The target is aspartate kinase from a Deltaproteobacteria bacterium.

Target sequence: MQAYSAKIPLAGIKLSNELFLIRLSSSSSSVDTRSALCQILAENRINIQFLTGSAPGELSAVTGCVAAKYRARVKELLLAGVGFEAKPEFVSSVGLLSLFPHRASLKILGLSLLALGRSGVPIYAMASSLSVLSFITDYARLLEATKALKEYFDLPPEPITIPRSNNGTQQEMSS

Starting binder: MKKKKKRLVFFFDFEENKPFTVKDSLEIVREIKKQIKDELDEDLKELDEVEEEVEEEVEDGEEAEPLKFSLYIYTVN

Predicted complex (target, then binder):
Amino acid sequence: MQAYSAKIPLAGIKLSNELFLIRLSSSSSSVDTRSALCQILAENRINIQFLTGSAPGELSAVTGCVAAKYRARVKELLLAGVGFEAKPEFVSSVGLLSLFPHRASLKILGLSLLALGRSGVPIYAMASSLSVLSFITDYARLLEATKALKEYFDLPPEPITIPRSNNGTQQEMSS
Amino acid sequence: MKKKKKRLVFFFDFEENKPFTVKDSLEIVREIKKQIKDELDEDLKELDEVEEEVEEEVEDGEEAEPLKFSLYIYTVN
């Protein structure tokens, strides 16, 4: 009989396509940065792929992600200063890693943090819901983060959704 | 009764673009425990186990700069 540390089973894992991260912060506490970001993106018909928020009445901050193809447009919209007292910051190339626990579990959350801490990938934001635990890190390091998580979790095989470069791949044409 | 079981939703905003470390993990776990104190005893027990594991790894490392982050926890129902 072998003694070993049993890994916690998870229902699934998903990796996003390349995203563009926006952080808005404001020293003027009367500004609701989350609502402002959402308003601008909605008015321009840009889907939000990830969103955090902050409480009003403090130094307010929000982190949001959109598809990477909107990078130039979103920079233009936010740097034009459409009534914000906020300073936008950006990360050009991020990815969203999502874990599907059956139940929200603080043990799953804590072990995920430990695993990612061992890998040294940056974490720009995370969100936990009743059914999904999500992390934002560098797009190029999503597989590294997944490998770190597999040390603690029994993950089913999932297709890795890394965008294909149309300029660099001819495989579908050769069939 | 409609009240079944409290559920927690977490949002984290990290203010710095730097490698995430095991010490950062410890700081976050401790902050979660602080914000949920006295409300969710079984959840605290799970976090205690993780905190002990993380703390053992940090004690062999160098002093690290504190991570700047915002943590928001909401209970559902």

Every structure and outcome here is a computed prediction, and no binding has been measured.

Round 1. Would F12Y and S25M hurt how the starting binder, the first template, sticks to the target?

Result: Yes, they are predicted to hurt. Binder Met25 reaches from the first helix to target Gly117 and Ile123, but the pose shifts and the binder's first strand loses its backbone pairing with target Met126 and Ser128. Either larger side chain could be responsible.

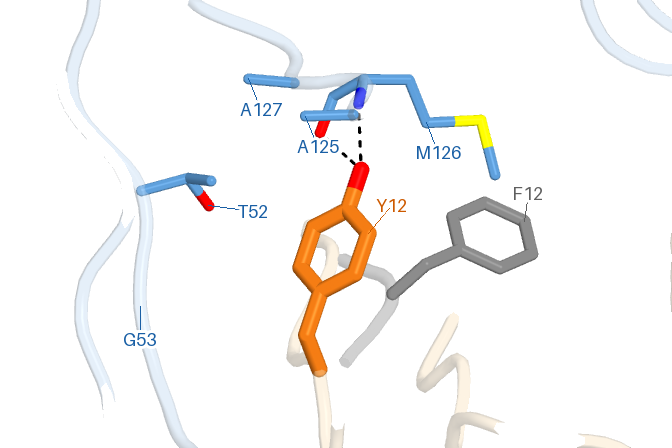
F12Y near target Met126 and Ala127, with the old side chain overlaid in gray, the new one orange and target residues blue. Dashes in these pictures mark polar contacts in a single prediction; the discussion ignores those that don't recur across predictions.

Round 2. What is the expected binding outcome of V50A?

Result: Probably unchanged binding, so the template stays. In the binder's second helix, Val50 rests against target Lys107, Gly110 and Leu111, whereas Ala50 meets target Tyr152. New contacts from the first helix may compensate.

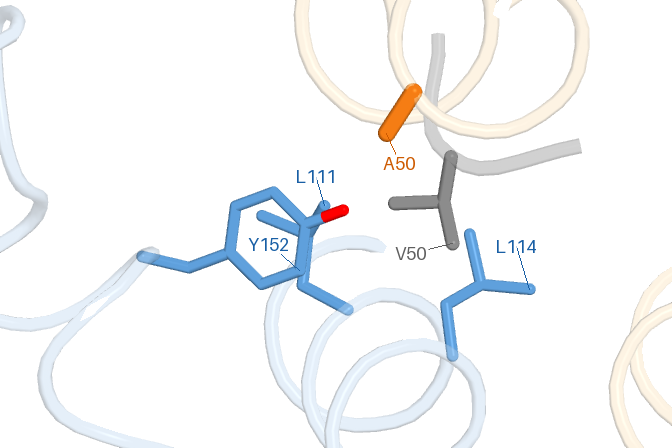
V50A with target Leu111, Leu114 and Tyr152.

Round 3. Will P19Q let the binder engage the target more strongly?

Result: No, less strongly, the model predicts. Binder Pro19 only grazes the target, while Gln19 lies against target Gly120. The contacts do not explain the loss; proline's rigidity may help shape this loop.

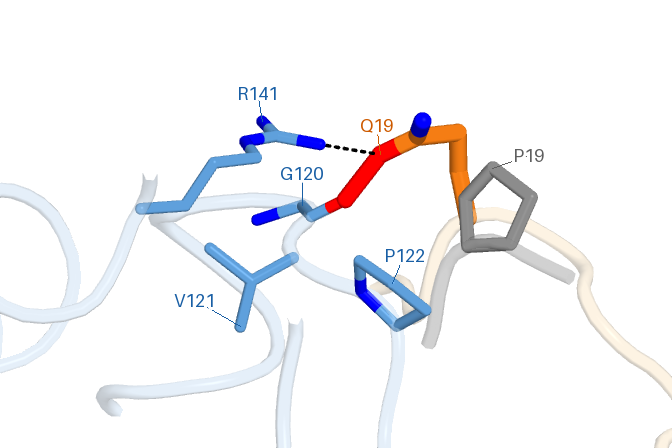
P19Q beside target Gly120, Val121 and Pro122.

Round 4. How would you describe the impact of F12L on binding?

Result: Positive, most likely, and the edit enters the template. Binder Leu12 keeps both the backbone hydrogen bond and the packing with target Met126. With no new contact to explain the gain, leucine may simply fit better than an aromatic ring.

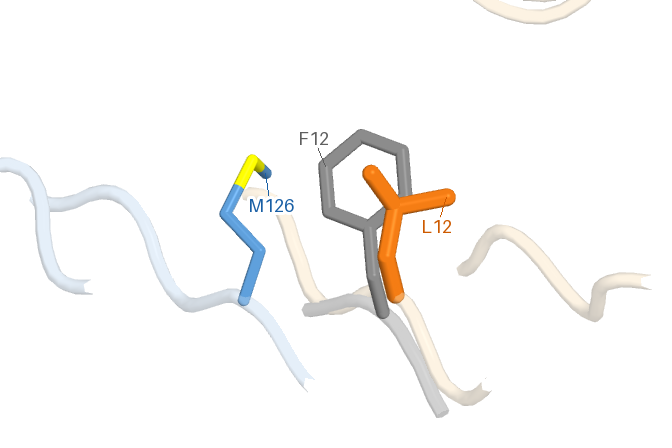
F12L beside target Met126.

Round 5. Which binds more tightly, the template or a variant with F10V, F11E and D13Q?

Result: The variant, by prediction, and it becomes the template. Binder Gln13 gives up aspartate's salt bridge to target Arg23 but hydrogen-bonds to the backbone of target Ala61 and Thr63, plausibly because its longer amide can donate hydrogen bonds. Binder Val10 packs against target Leu109 instead of Leu106, and Glu11 retains contact with target Ala127. No single edit can be credited.

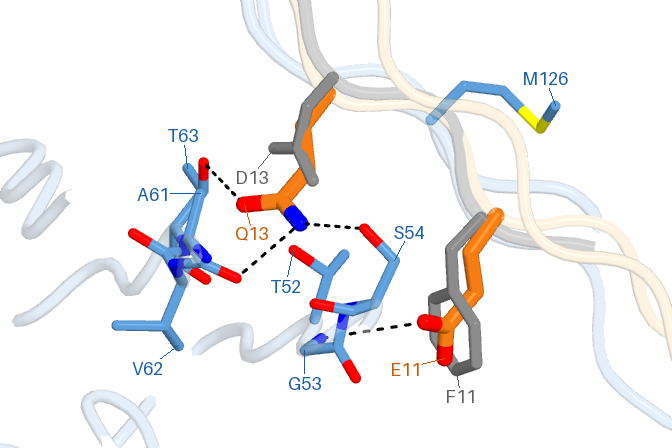
D13Q and F11E with target Thr52, Ala61, Val62 and Thr63.

Round 6. Would L12V, E15L and P19G hurt binding?

Result: No, likely no real effect, and none is kept. Binder Val12 holds target Met126 as leucine does, suggesting that another aliphatic residue is tolerated. Binder positions 15 and 19 remain at the fringe of the interface.

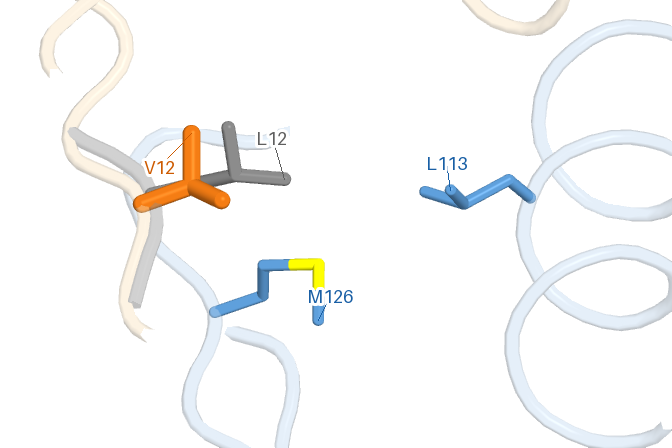
L12V with target Leu113 and Met126.

Round 7. What binding outcome is expected from F20E and E49R?

Result: Probably greatly diminished binding. Binder Phe20 nestles among target Leu113, Leu116, Gly117, Pro122 and Ile123, of which Glu20 keeps only Pro122. A carboxylate presumably suits this nonpolar patch poorly. Binder Arg49 also forfeits glutamate's salt bridge to target Lys107, so both edits may contribute.

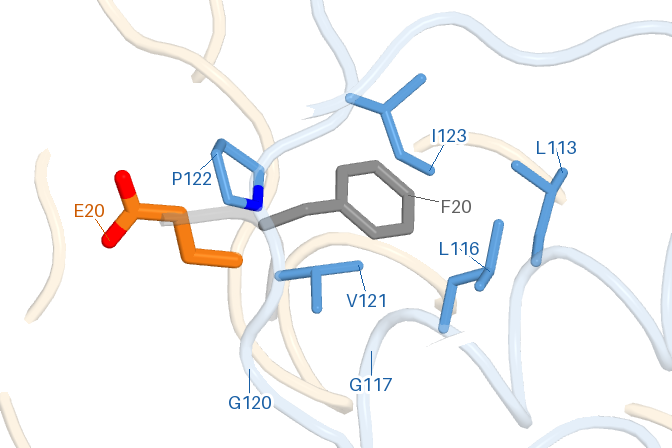
F20E with target Leu113, Leu116, Pro122 and Ile123.

Round 8. Will E15L, V54T and S70L strengthen the binder's hold?

Result: Yes, a stronger hold is predicted, and all three join the template. Binder Leu15 and Leu70 replace polar residues that make little contact, and both settle against target Leu59, with Leu70 also reaching target Ala55. Binder Thr54 keeps valine's contact with target Leu114. The small hydrophobic cluster is a plausible source of the gain.

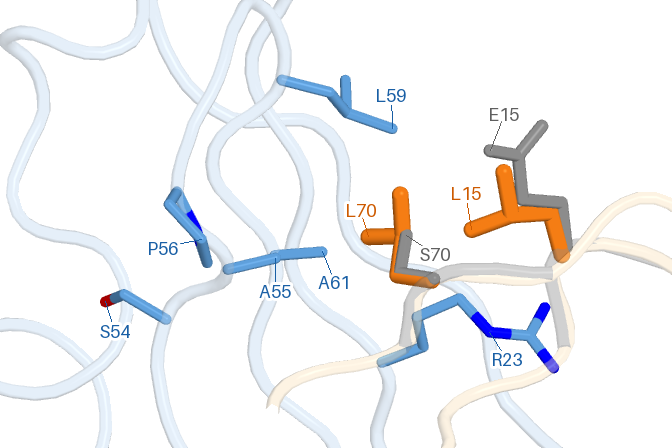
S70L and E15L with target Ala55 and Leu59.

Round 9. What impact do R7V, V10M and E11G have on binding?

Result: Negative, most likely. Binder Val7 and Met10 largely preserve the earlier contacts, but Gly11 loses glutamate's hydrogen bond to target Thr52. Glycine may also loosen the strand.

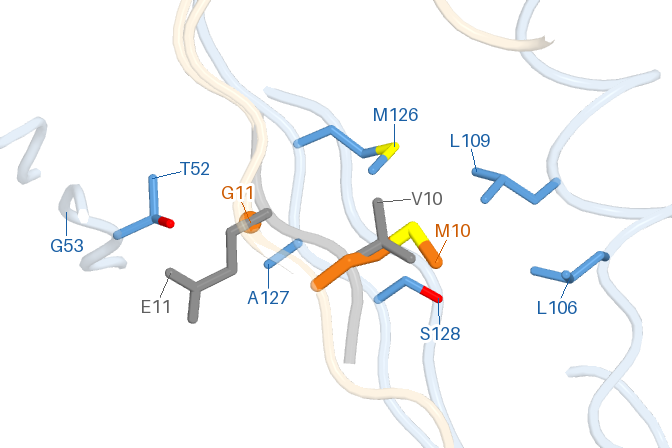
V10M and E11G with target Thr52, Leu109, Met126 and Ser128.

Round 10. Compare the Q13N, F14K and E46D variant with the template: which binds more tightly?

Result: The template, by a wide predicted margin. The pose shifts, and the shorter binder Asn13 loses glutamine's packing. Binder Lys14 loses phenylalanine's contacts with target Ile123 and Tyr124, including the backbone pairing. Binder Asp46 lacks glutamate's hydrogen bonds to the backbone of target Leu106 and Lys107, perhaps for want of reach.

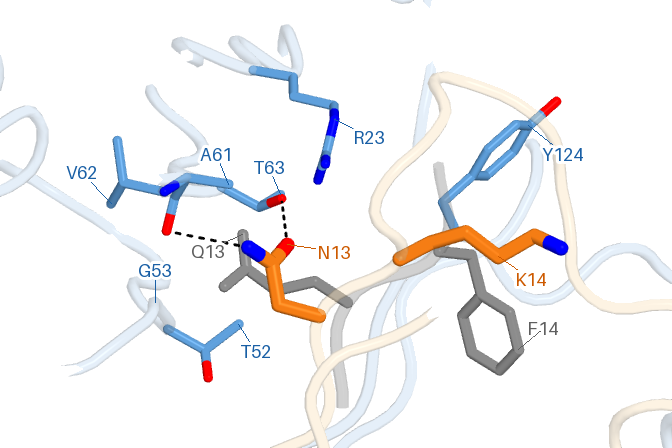
Q13N and F14K with target Arg23, Thr63 and Tyr124.

Round 11. Would E11F, K18I and V50F weaken the binder's grip?

Result: Yes, they are predicted to weaken it greatly. Binder Phe11 trades a hydrogen bond to target Thr52 for packing, Ile18 stays peripheral, and Phe50 meets target Leu114 in place of Lys107. The unedited binder Phe20 loses part of its seat, so added bulk may be disturbing the fit elsewhere.

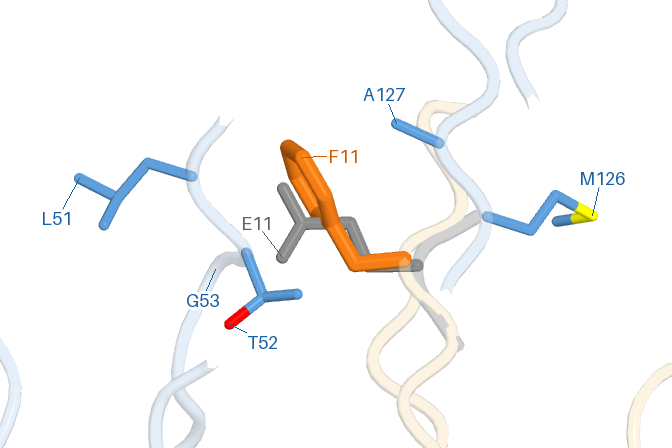
E11F with target Thr52, Gly53 and Ala127.

Round 12. What is the expected outcome of V10R, N17A and F20I?

Result: Probably much weaker binding. The model finds no reliable arrangement for the complex, so new contacts cannot be read. The edits put a charge where binder Val10 meets nonpolar target Leu109 and Met126, remove the amide that bonds to target Arg23, and take away the ring of binder Phe20. Any of these could matter.

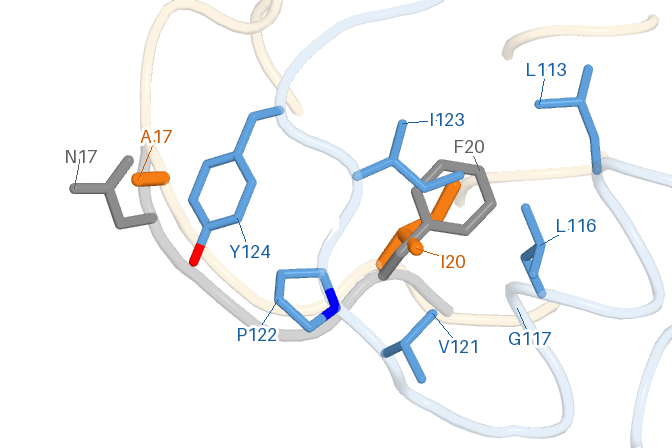
F20I and N17A with target Leu113, Pro122 and Tyr124.

Round 13. Will N17L, S25L and E46D let the binder engage more strongly?

Result: No, far less strongly, according to the prediction. Binder Leu17 and Leu25 add packing, but the hydrogen bonds from binder Asn17 to target Arg23 and from binder Glu46 to target Ser105, Leu106 and Lys107 disappear. Binder Phe20 also loses target Leu113 and Leu116. The extra nonpolar contact apparently cannot repay these losses.

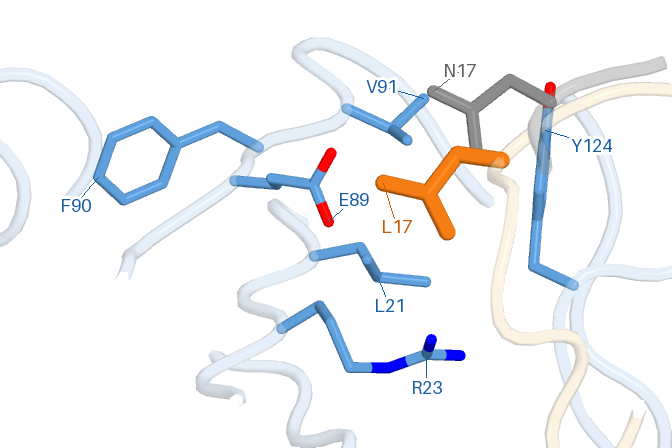
N17L with target Leu21, Arg23, Glu89, Val91 and Tyr124.

Round 14. How would you describe the effect of L12Q and F20Y on binding?

Result: Negative, most likely. Binder Tyr20 hydrogen-bonds to the backbone of target Leu113, but loses the packing there and the backbone bond to target Val121. Binder Gln12 still contacts target Met126. Both edits bring polar groups into nonpolar surroundings, which may be the cost.

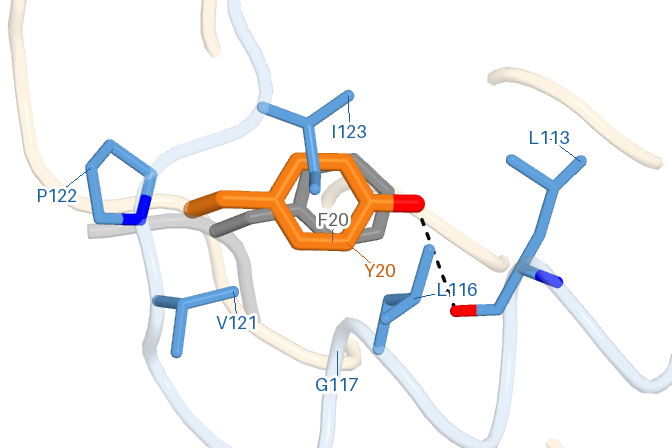
F20Y with target Leu113, Leu116 and Val121.

Round 15. Which holds the target more tightly, the E11R, L12K and L15N variant or the template?

Result: The template is expected to, by far. The variant cannot be placed on the target with confidence. Binder Lys12 and Asn15 replace leucines that lie against target Met126 and Leu59, and Arg11 reverses the charge beside target Thr52. Lost hydrophobic packing is one possible cause.

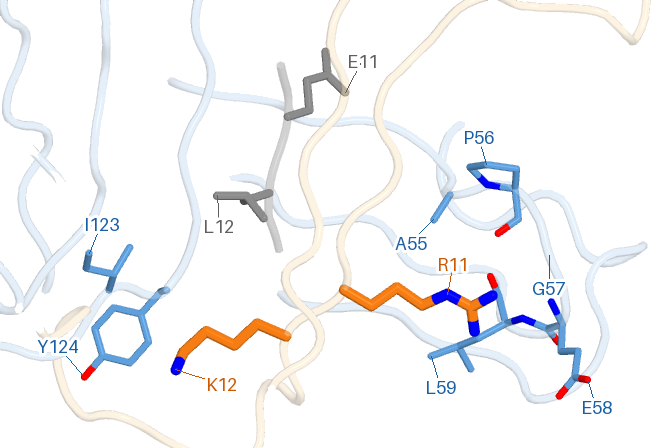
E11R and L12K laid onto the template's pose, with target Glu58, Leu59 and Tyr124.

Round 16. Would D43N and E57N hurt how the binder sticks?

Result: No, they are predicted to help, and both are kept. Binder Asn43 touches target Leu106 as aspartate does. Binder Asn57 rests on target Leu114, giving up a salt bridge to target Arg118 and a hydrogen bond to target Tyr152. Both edits remove a negative charge, but the contacts do not explain the gain.

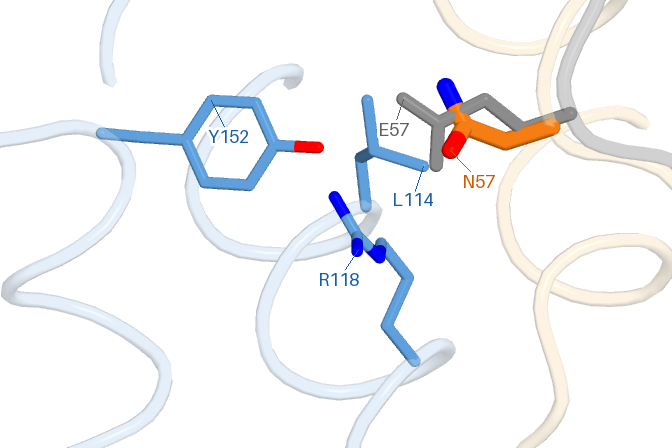
E57N with target Leu114, Arg118 and Tyr152.

The best design carries F10V, F11E, F12L, D13Q, E15L, D43N, V54T, E57N and S70L. It is predicted to bind far better than the start, with a confidently modelled interface.

Final binder: MKKKKKRLVVELQFLENKPFTVKDSLEIVREIKKQIKDELDENLKELDEVEEETEENVEDGEEAEPLKFLLYIYTVN

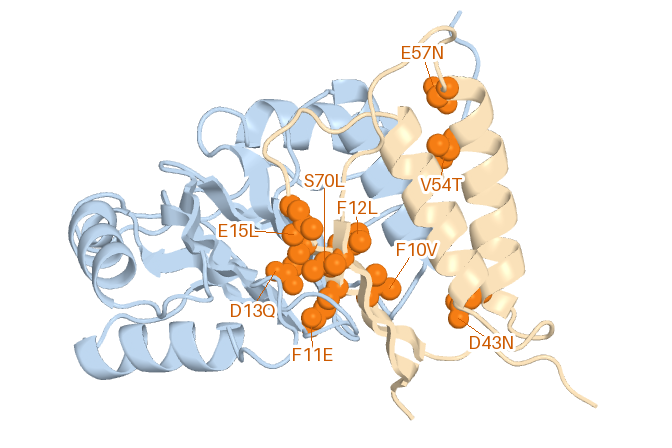
The final complex, with the target pale blue, the binder pale orange and side chains that differ from the start as orange spheres.

The predictions favor a binder strand whose positions 10, 12 and 14 pair with the backbone of target Ser128, Met126 and Tyr124. Its preferred side chains are nonpolar Val10, Leu12 and Phe14, alternating with polar Glu11 and Gln13, the latter reaching the target backbone at Ala61 to Thr63. Only the gain from binder Leu12 is isolated; the other preferences here are inferred from grouped edits.

Beyond the strand, the predictions favor binder Phe20 in the nonpolar patch around target Leu113 and Ile123, binder Asn17 bonding to target Arg23, and leucines at binder 15 and 70 against target Leu59. The binder's second helix does best with Glu46 reaching the target backbone, a modest nonpolar residue at 50 and neutral amides at 43 and 57. In the binder, they argue against glutamine at 19 and, less directly, against polar groups at 12 or 20, shorter side chains at 13 or 46, glycine or positive charges within positions 10 to 14, and added bulk that unseats Phe20.